Researcher: How does a binder cover exposed hydrophobic side chains while satisfying the polar groups right beside them? That is the problem at this site on UPF0237 protein MMP0657 from Methanococcus maripaludis, and the starting point is a 63-residue minibinder with two helices.

Target sequence: MENVVITVVGVDKPGIVAEVTKVLAQNSANIVDIRQTIMEDLFTMIMLVDISKISSDFSELNVALEKLGSEIGVKINVQHENIFKYMHRI

Starting binder: PSIEELEQQIKNYEELIEHLEEIVKEWKRKEKSPSAAERLIEVFREYVEILKEALAEAEAAAQ

Here is the predicted structure of the unmutated complex.
């Protein structure tokens, strides 16, 4: 099993979740968990996503999400789960 | 985590911080409270510090 953590941050606007999940579905990535919040127009979302069966590779998925982020005006970070877990062990 | 992964994630979080800093500037100009964005910046700065420490350890181990 290979998971990534996807972080989305920006000014809230309609359709952010739909656009991100559409890119994930197009690449056969499976959403394991999703947490989102909106604070005073700031949109934040953290997703745990299984990429074991993606049709492309990690690099291509990252490029697709980075391109999407640029198009819709949010910043999207993709990190392998092991780095996320490391950062939260202290 | 590899040196390459650590370097890439440091860069990524610094870009998230830059994006949030632009939001803070814009909200201050519009007299909106930037508090939520500023708190998130602090969280991401902590992540960068953790990653930089890990990077330094990984670089030392590589020689």
């Amino acid at each position: 099993m290979e998971n990534v953590v996807i972080t989305v941050v920006g000014v809230d606007k309609p359709g952010i979740v739909a656009e991100v999940t559409k890119v994930l579905a197009q690449n056969s990535a499976n959403i394991v968990d999703i947490r989102q919040t909106i604070m005073e127009d700031l949109f934040t979302m953290i997703m745990l996503v299984d990429i074991s069966k993606i049709s492309s590779d990690f690099s291509e998925l990252n490029v697709a999400l980075e391109k999407l982020g640029s198009e819709i005006g949010v910043k999207i970070n993709v990190q392998h789960e092991n780095i996320f877990k490391y950062m939260h062990r202290i | 985590p590899s040196i390459e992964e650590l370097e890439q994630q440091i860069k990524n979080y610094e870009e998230l911080i830059e994006h949030l800093e632009e939001i803070v500037k814009e909200w201050k100009r519009k007299e909106k409270s930037p508090s939520a964005a500023e708190r998130l910046i602090e969280v991401f700065r902590e992540y960068v510090e953790i990653l930089k420490e890990a990077l330094a350890e990984a670089e030392a181990a590589a020689q």

Modeller: The target's strands present V9, V11 and L42 alongside the polar K75, N77 and Q79, and a helical stretch adds I83, Y86, M87 and H88. Every structure here is computed, and every effect on binding is predicted from those structures, not measured. Each round is compared with the baseline, the best design up to that point.

Researcher: What does I23→L do in the binder's first helix?

Modeller: It scores level with the starting design, which remains the baseline. Isoleucine rests against the target's G10 and V11. Leucine is the same size with different branching, but it cannot be placed reliably, so its contacts are unknown.

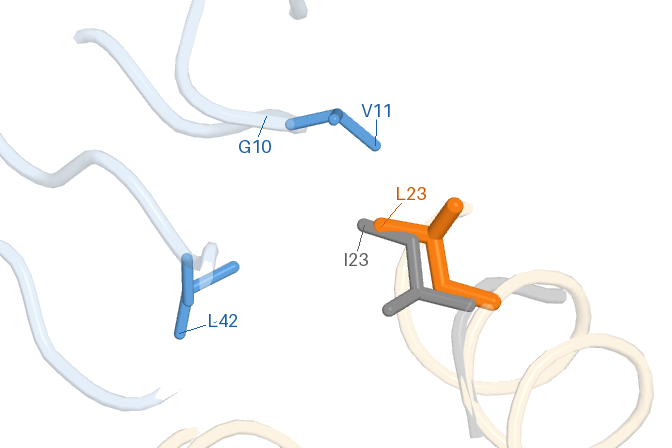
I23→L near target G10, V11 and L42, with the old side chain in gray, the new one in orange and target residues in blue. Only one of the repeated predictions is pictured each time, with dashes for its possible hydrogen bonds; the text goes by what most predictions agree on, which may be fewer bonds.

Researcher: What about W27→F in the first helix together with Y47→F in the second?

Modeller: The pair makes no appreciable predicted difference and is not kept. The smaller ring at 27 still touches target D41 but leaves L42. At 47, phenylalanine stays against target M87 and H88, without the hydroxyl that hydrogen-bonds to H88. New contacts elsewhere, including binder I23 with target L42, may compensate.

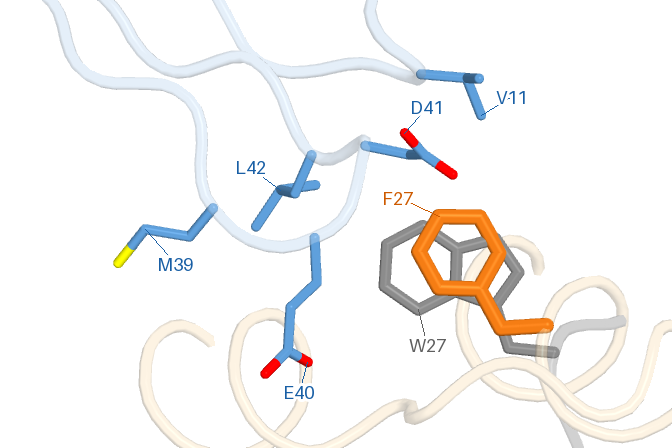
W27→F beside target V11, M39, E40, D41 and L42.

Researcher: And Y47→F alone?

Modeller: That scores below the baseline and is dropped. Losing the hydrogen bond to target H88 is a possible cause, but the mutant's modelled position is too uncertain to confirm it.

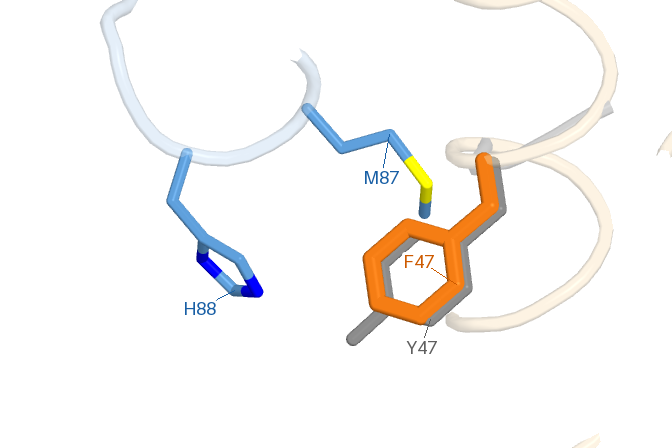
Y47→F with target M87 and H88.

Researcher: The next round combines H19→F in the first helix with F44→Y in the second. How does it fare?

Modeller: It comes out far ahead in the prediction, and both mutations enter the baseline. Histidine at 19 touches only target K75, whereas phenylalanine also covers G10 and V74. Glycine has no side chain, so a nonpolar ring can plausibly lie close against the backbone there. Position 44 meets target V9 with either ring. The visible gain is at 19, but this round cannot divide the credit.

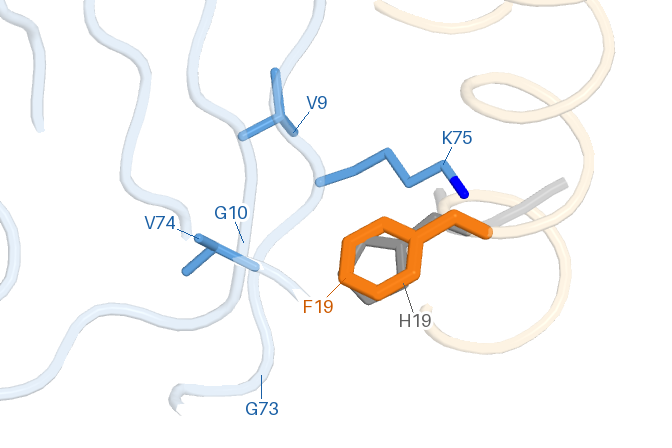
H19→F among target V9, G10, G73, V74 and K75.

Researcher: What happens with A37→L, in the second helix?

Modeller: The design is predicted to bind far more weakly, so alanine stays. It only grazes target L42, and there may be no room for a larger side chain. That is a guess, since the leucine variant has no dependable modelled arrangement.

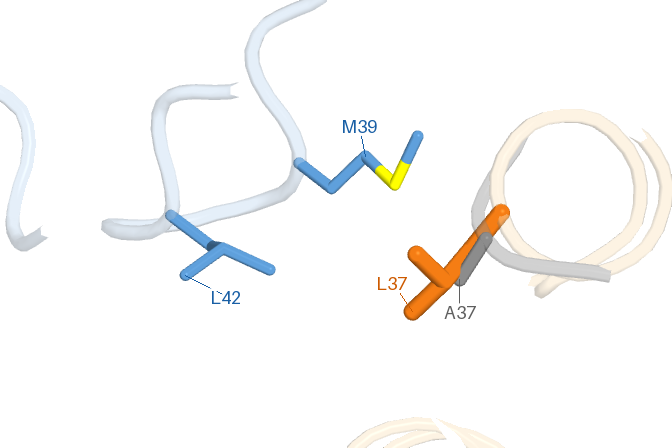
A37→L near target M39 and L42, with the old binder superimposed on the new pose.

Researcher: And F19→V?

Modeller: It scores far below the baseline and is discarded. A short, branched valine is unlikely to span target G10, V74 and K75 as the ring does, and it suits a helix less well. Its own contacts are uncertain, but because binder Y44 is unchanged, the result shows that F19 matters to the prediction in its own right.

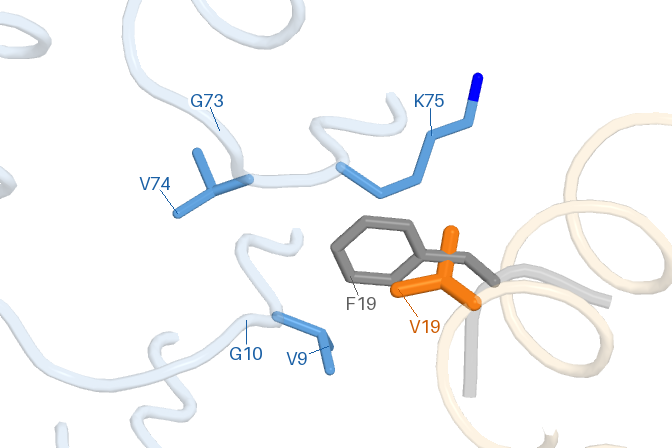
F19→V with target V9, G10, G73, V74 and K75.

Researcher: What does P1→V do at the binder's amino terminus?

Modeller: It is predicted to be harmful, and proline is retained. Both residues lean on target I83, so the local contact explains little. Elsewhere, binder E15 comes close to target E66, and repulsion between those negative charges may contribute.

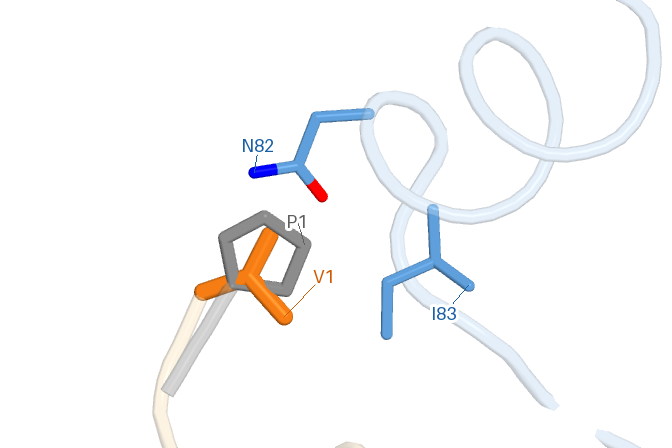
P1→V beside target N82 and I83.

Researcher: How about L16→M, midway along the first helix?

Modeller: This design is predicted to bind more tightly and becomes the baseline. Leucine contacts target V9 and K75, while methionine keeps both and reaches T7 as well. Its longer, unbranched chain probably follows the strand surface more easily while remaining hydrophobic.

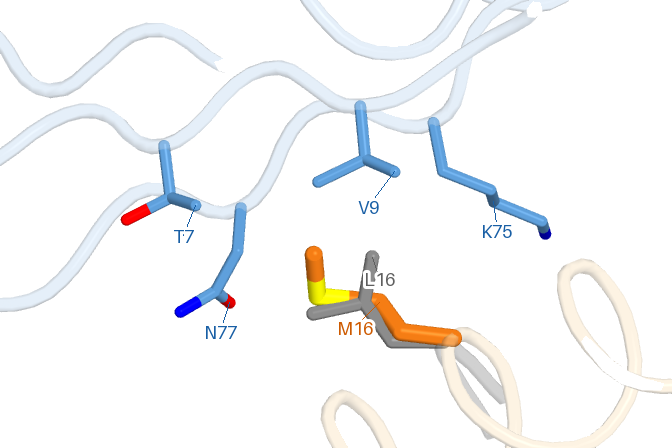
L16→M against target T7, V9, K75 and N77.

Researcher: What does W27→F do by itself on this baseline?

Modeller: It scores above the baseline and is carried forward. Phenylalanine preserves tryptophan's contacts with target V11 and D41 but gives up L42, as does binder L20. Meanwhile binder I23 gains target G10 and L42, and binder F19 gains target V9. The smaller ring may let the helix settle more snugly. Its earlier, neutral showing involves Y47→F and a different baseline.

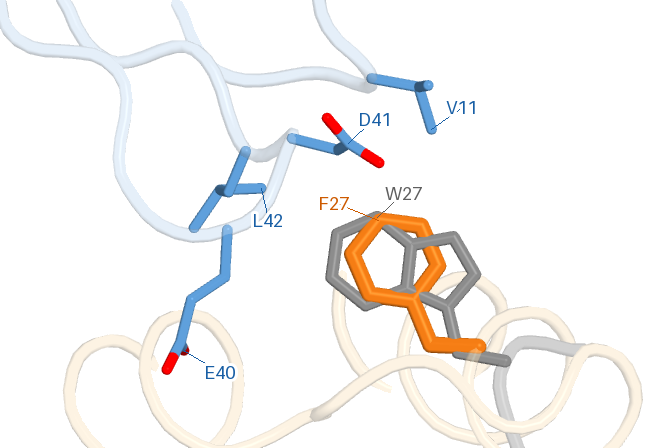
W27→F near target V11, E40, D41 and L42.

Researcher: And Q9→E, which adds a charge to the first helix?

Modeller: It comes out slightly behind in the prediction, so glutamine stays. The amide hydrogen-bonds to target N77, Q79 and the backbone of V78. Glutamate still lies against target Q79 and I83, but bonds only to Q79. The likely reason is that glutamine can both donate and accept hydrogen bonds, whereas a carboxylate only accepts.

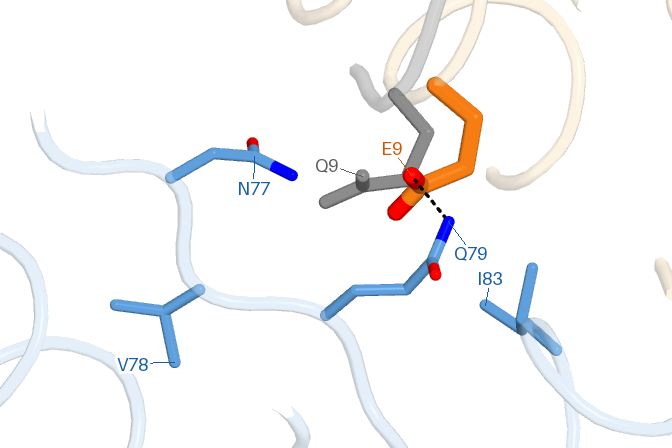
Q9→E with target N77, V78, Q79 and I83.

Researcher: What about E5→F, a helical turn earlier?

Modeller: Predicted binding is much weaker, and the mutation is set aside. In the baseline, glutamate hydrogen-bonds to target H80 and touches I83, while phenylalanine finds no lasting partner. Binder Q9 also loses its bonds to target N77 and the V78 backbone, suggesting that the disturbance spreads through the neighbouring polar contacts.

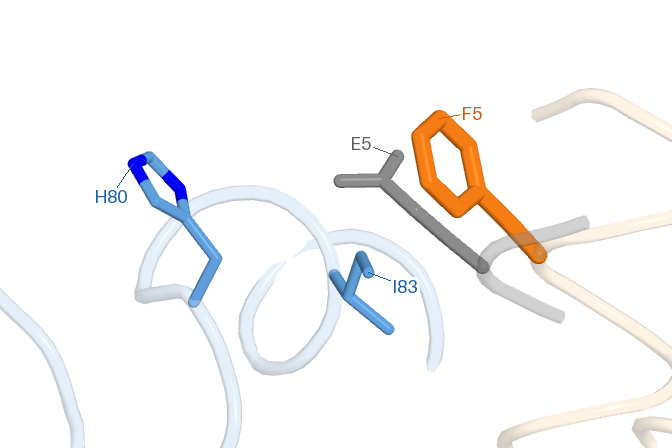
E5→F beside target H80 and I83.

Researcher: How does S35→R fare, near the start of the second helix?

Modeller: It is predicted to be harmless but brings no gain, so serine remains. Either side chain only brushes target E40. Arginine could in principle form a salt bridge there, but none appears, and binder A36 loses its backbone hydrogen bond to that glutamate. Nearby opposite charges do not necessarily pair.

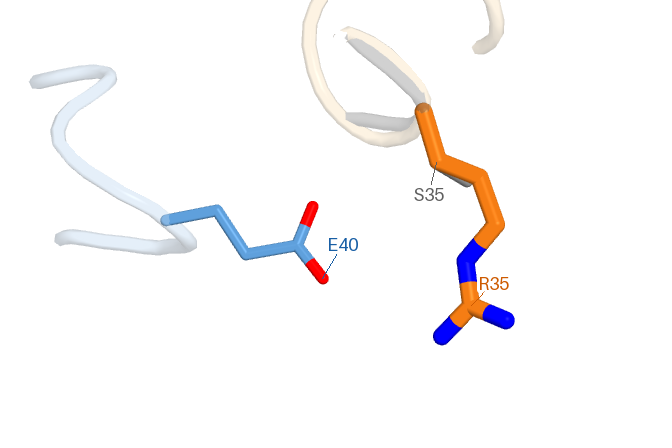
S35→R near target E40.

Researcher: What does Y47→F do now that the baseline has changed?

Modeller: This time it scores about even, and tyrosine is kept. Phenylalanine holds on to target M87 but loses both the packing and the hydrogen bond with H88. Given the earlier penalty for the same mutation, the hydroxyl's value seems to depend on the rest of the interface.

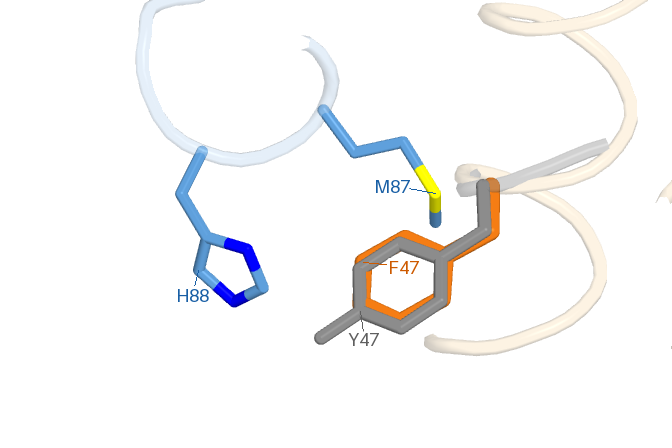
Y47→F alongside target M87 and H88.

Researcher: And E5→I?

Modeller: It falls far behind in the prediction and is not adopted. Isoleucine keeps the contact with target I83, but its side chain cannot hydrogen-bond to H80, and binder Q9 again loses its bond to target N77. With both hydrophobic replacements faring badly, glutamate's polar head appears to matter here.

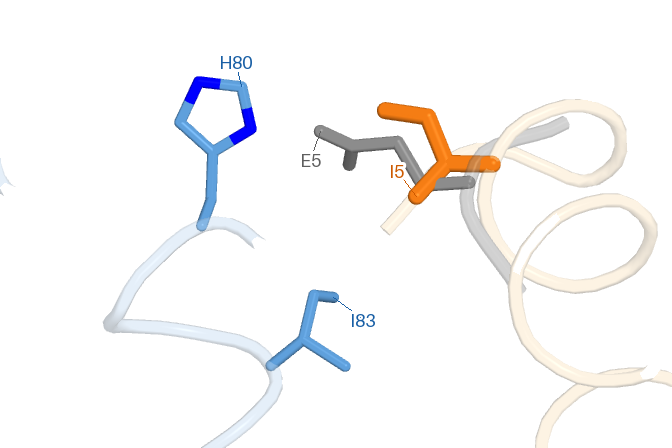
E5→I with target H80 and I83.

Researcher: What is the result of I23→A?

Modeller: Alanine scores below isoleucine, which stays. Isoleucine spans target G10, V11 and L42, whereas the methyl group scarcely reaches V11. Binder F19 also slips off target V74. Since leucine is tolerated in the starting design, hydrophobic bulk may count for more at 23 than exact shape.

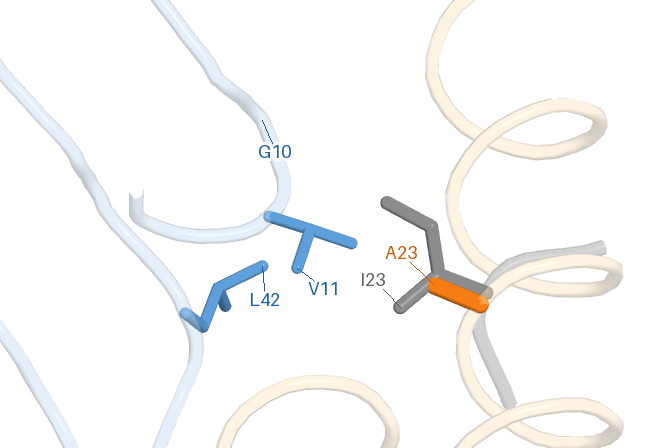
I23→A near target G10, V11 and L42.

Researcher: Suppose M16→L and Y47→F come together?

Modeller: The pair is predicted to be harmful, leaving the baseline unchanged. Methionine now contacts target T7, V9 and N77, and leucine trades T7 for K75. Phenylalanine at 47 touches target M87 and H88 without the hydrogen bond. Because Y47→F alone is neutral on this baseline, losing methionine is the likelier cause, in agreement with the earlier round at 16.

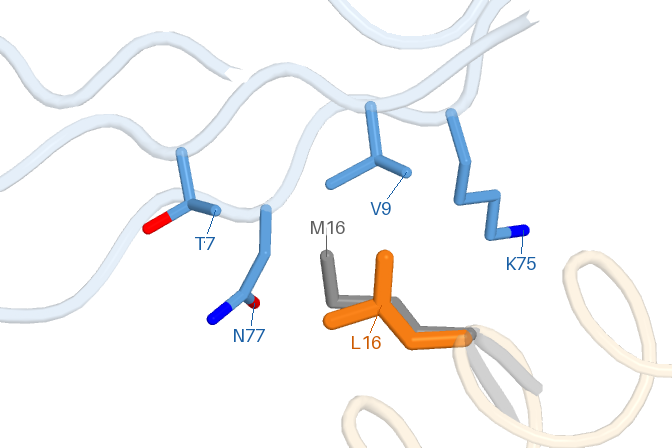
M16→L among target T7, V9, K75 and N77.

Researcher: What about K30→N at the end of the first helix, with L40→Q in the second?

Modeller: Together they come out ahead in the prediction, and both join the baseline. Neither residue at 30 makes a persistent contact with the target. At 40, leucine touches target V9, whereas glutamine lies against T44, and binder A37 now sits against target L42. An amide may suit the partly polar threonine, although no hydrogen bond between them appears. Either mutation could contribute.

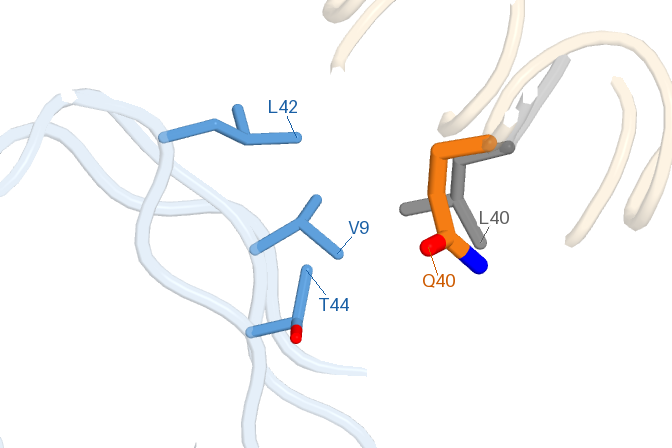
L40→Q with target V9, L42 and T44.

Researcher: And E21→Q in the first helix, combined with Q40→L?

Modeller: That design is predicted to bind more weakly, so neither mutation is kept. Position 21 has no regular target partner before or after. Leucine at 40 returns from target T44 to V9, while binder M16 loses target T7 and N77. Both rounds point toward glutamine at 40, but each includes another mutation, so neither isolates it.

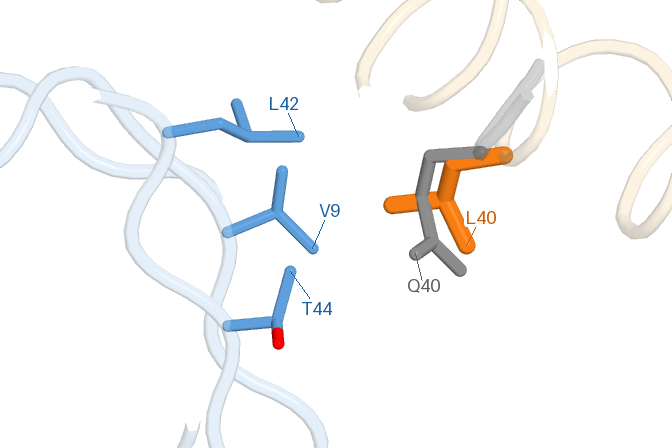
Q40→L beside target V9, L42 and T44.

Researcher: Which design is best overall?

Modeller: The one carrying L16→M, H19→F, W27→F, K30→N, L40→Q and F44→Y. It scores far above the start, and its interface is predicted with confidence.

Final binder: PSIEELEQQIKNYEEMIEFLEEIVKEFKRNEKSPSAAERQIEVYREYVEILKEALAEAEAAAQ

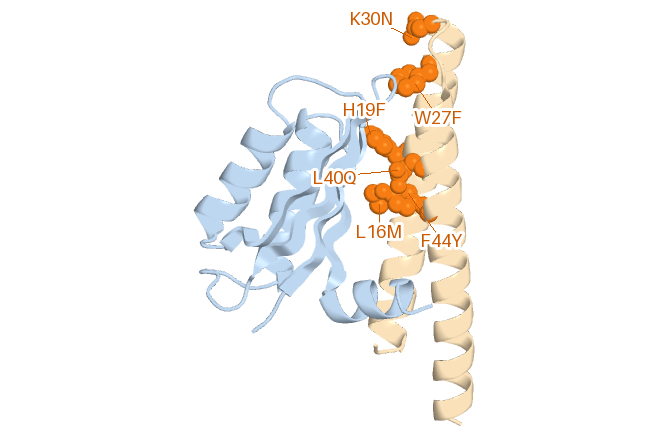
The final complex, with the target in pale blue, the binder in pale orange and side chains that differ from the start as orange spheres.

Researcher: So what does this target want from a binder?

Modeller: The predictions favor a hydrophobic stripe along the binder's first helix. That means flexible methionine at 16 over target T7 and V9, an aromatic phenylalanine at 19 against target V9, V74 and K75, a bulky aliphatic residue at 23 over target G10, V11 and L42, and phenylalanine in preference to tryptophan at 27. Earlier in that helix they favor polar partners: glutamate at 5 near target H80, and glutamine at 9 for target N77, Q79 and the V78 backbone. Proline is preferred to valine at 1.

On the second helix, a ring at 47 covers target M87, with tyrosine the safer choice. Glutamine at 40 and tyrosine at 44 belong to favored pairs, though their separate worth is unresolved. The largest predicted losses come from hydrophobic replacements at 5, valine at 19 and leucine in place of the small alanine at 37, so those are the mutations to avoid first.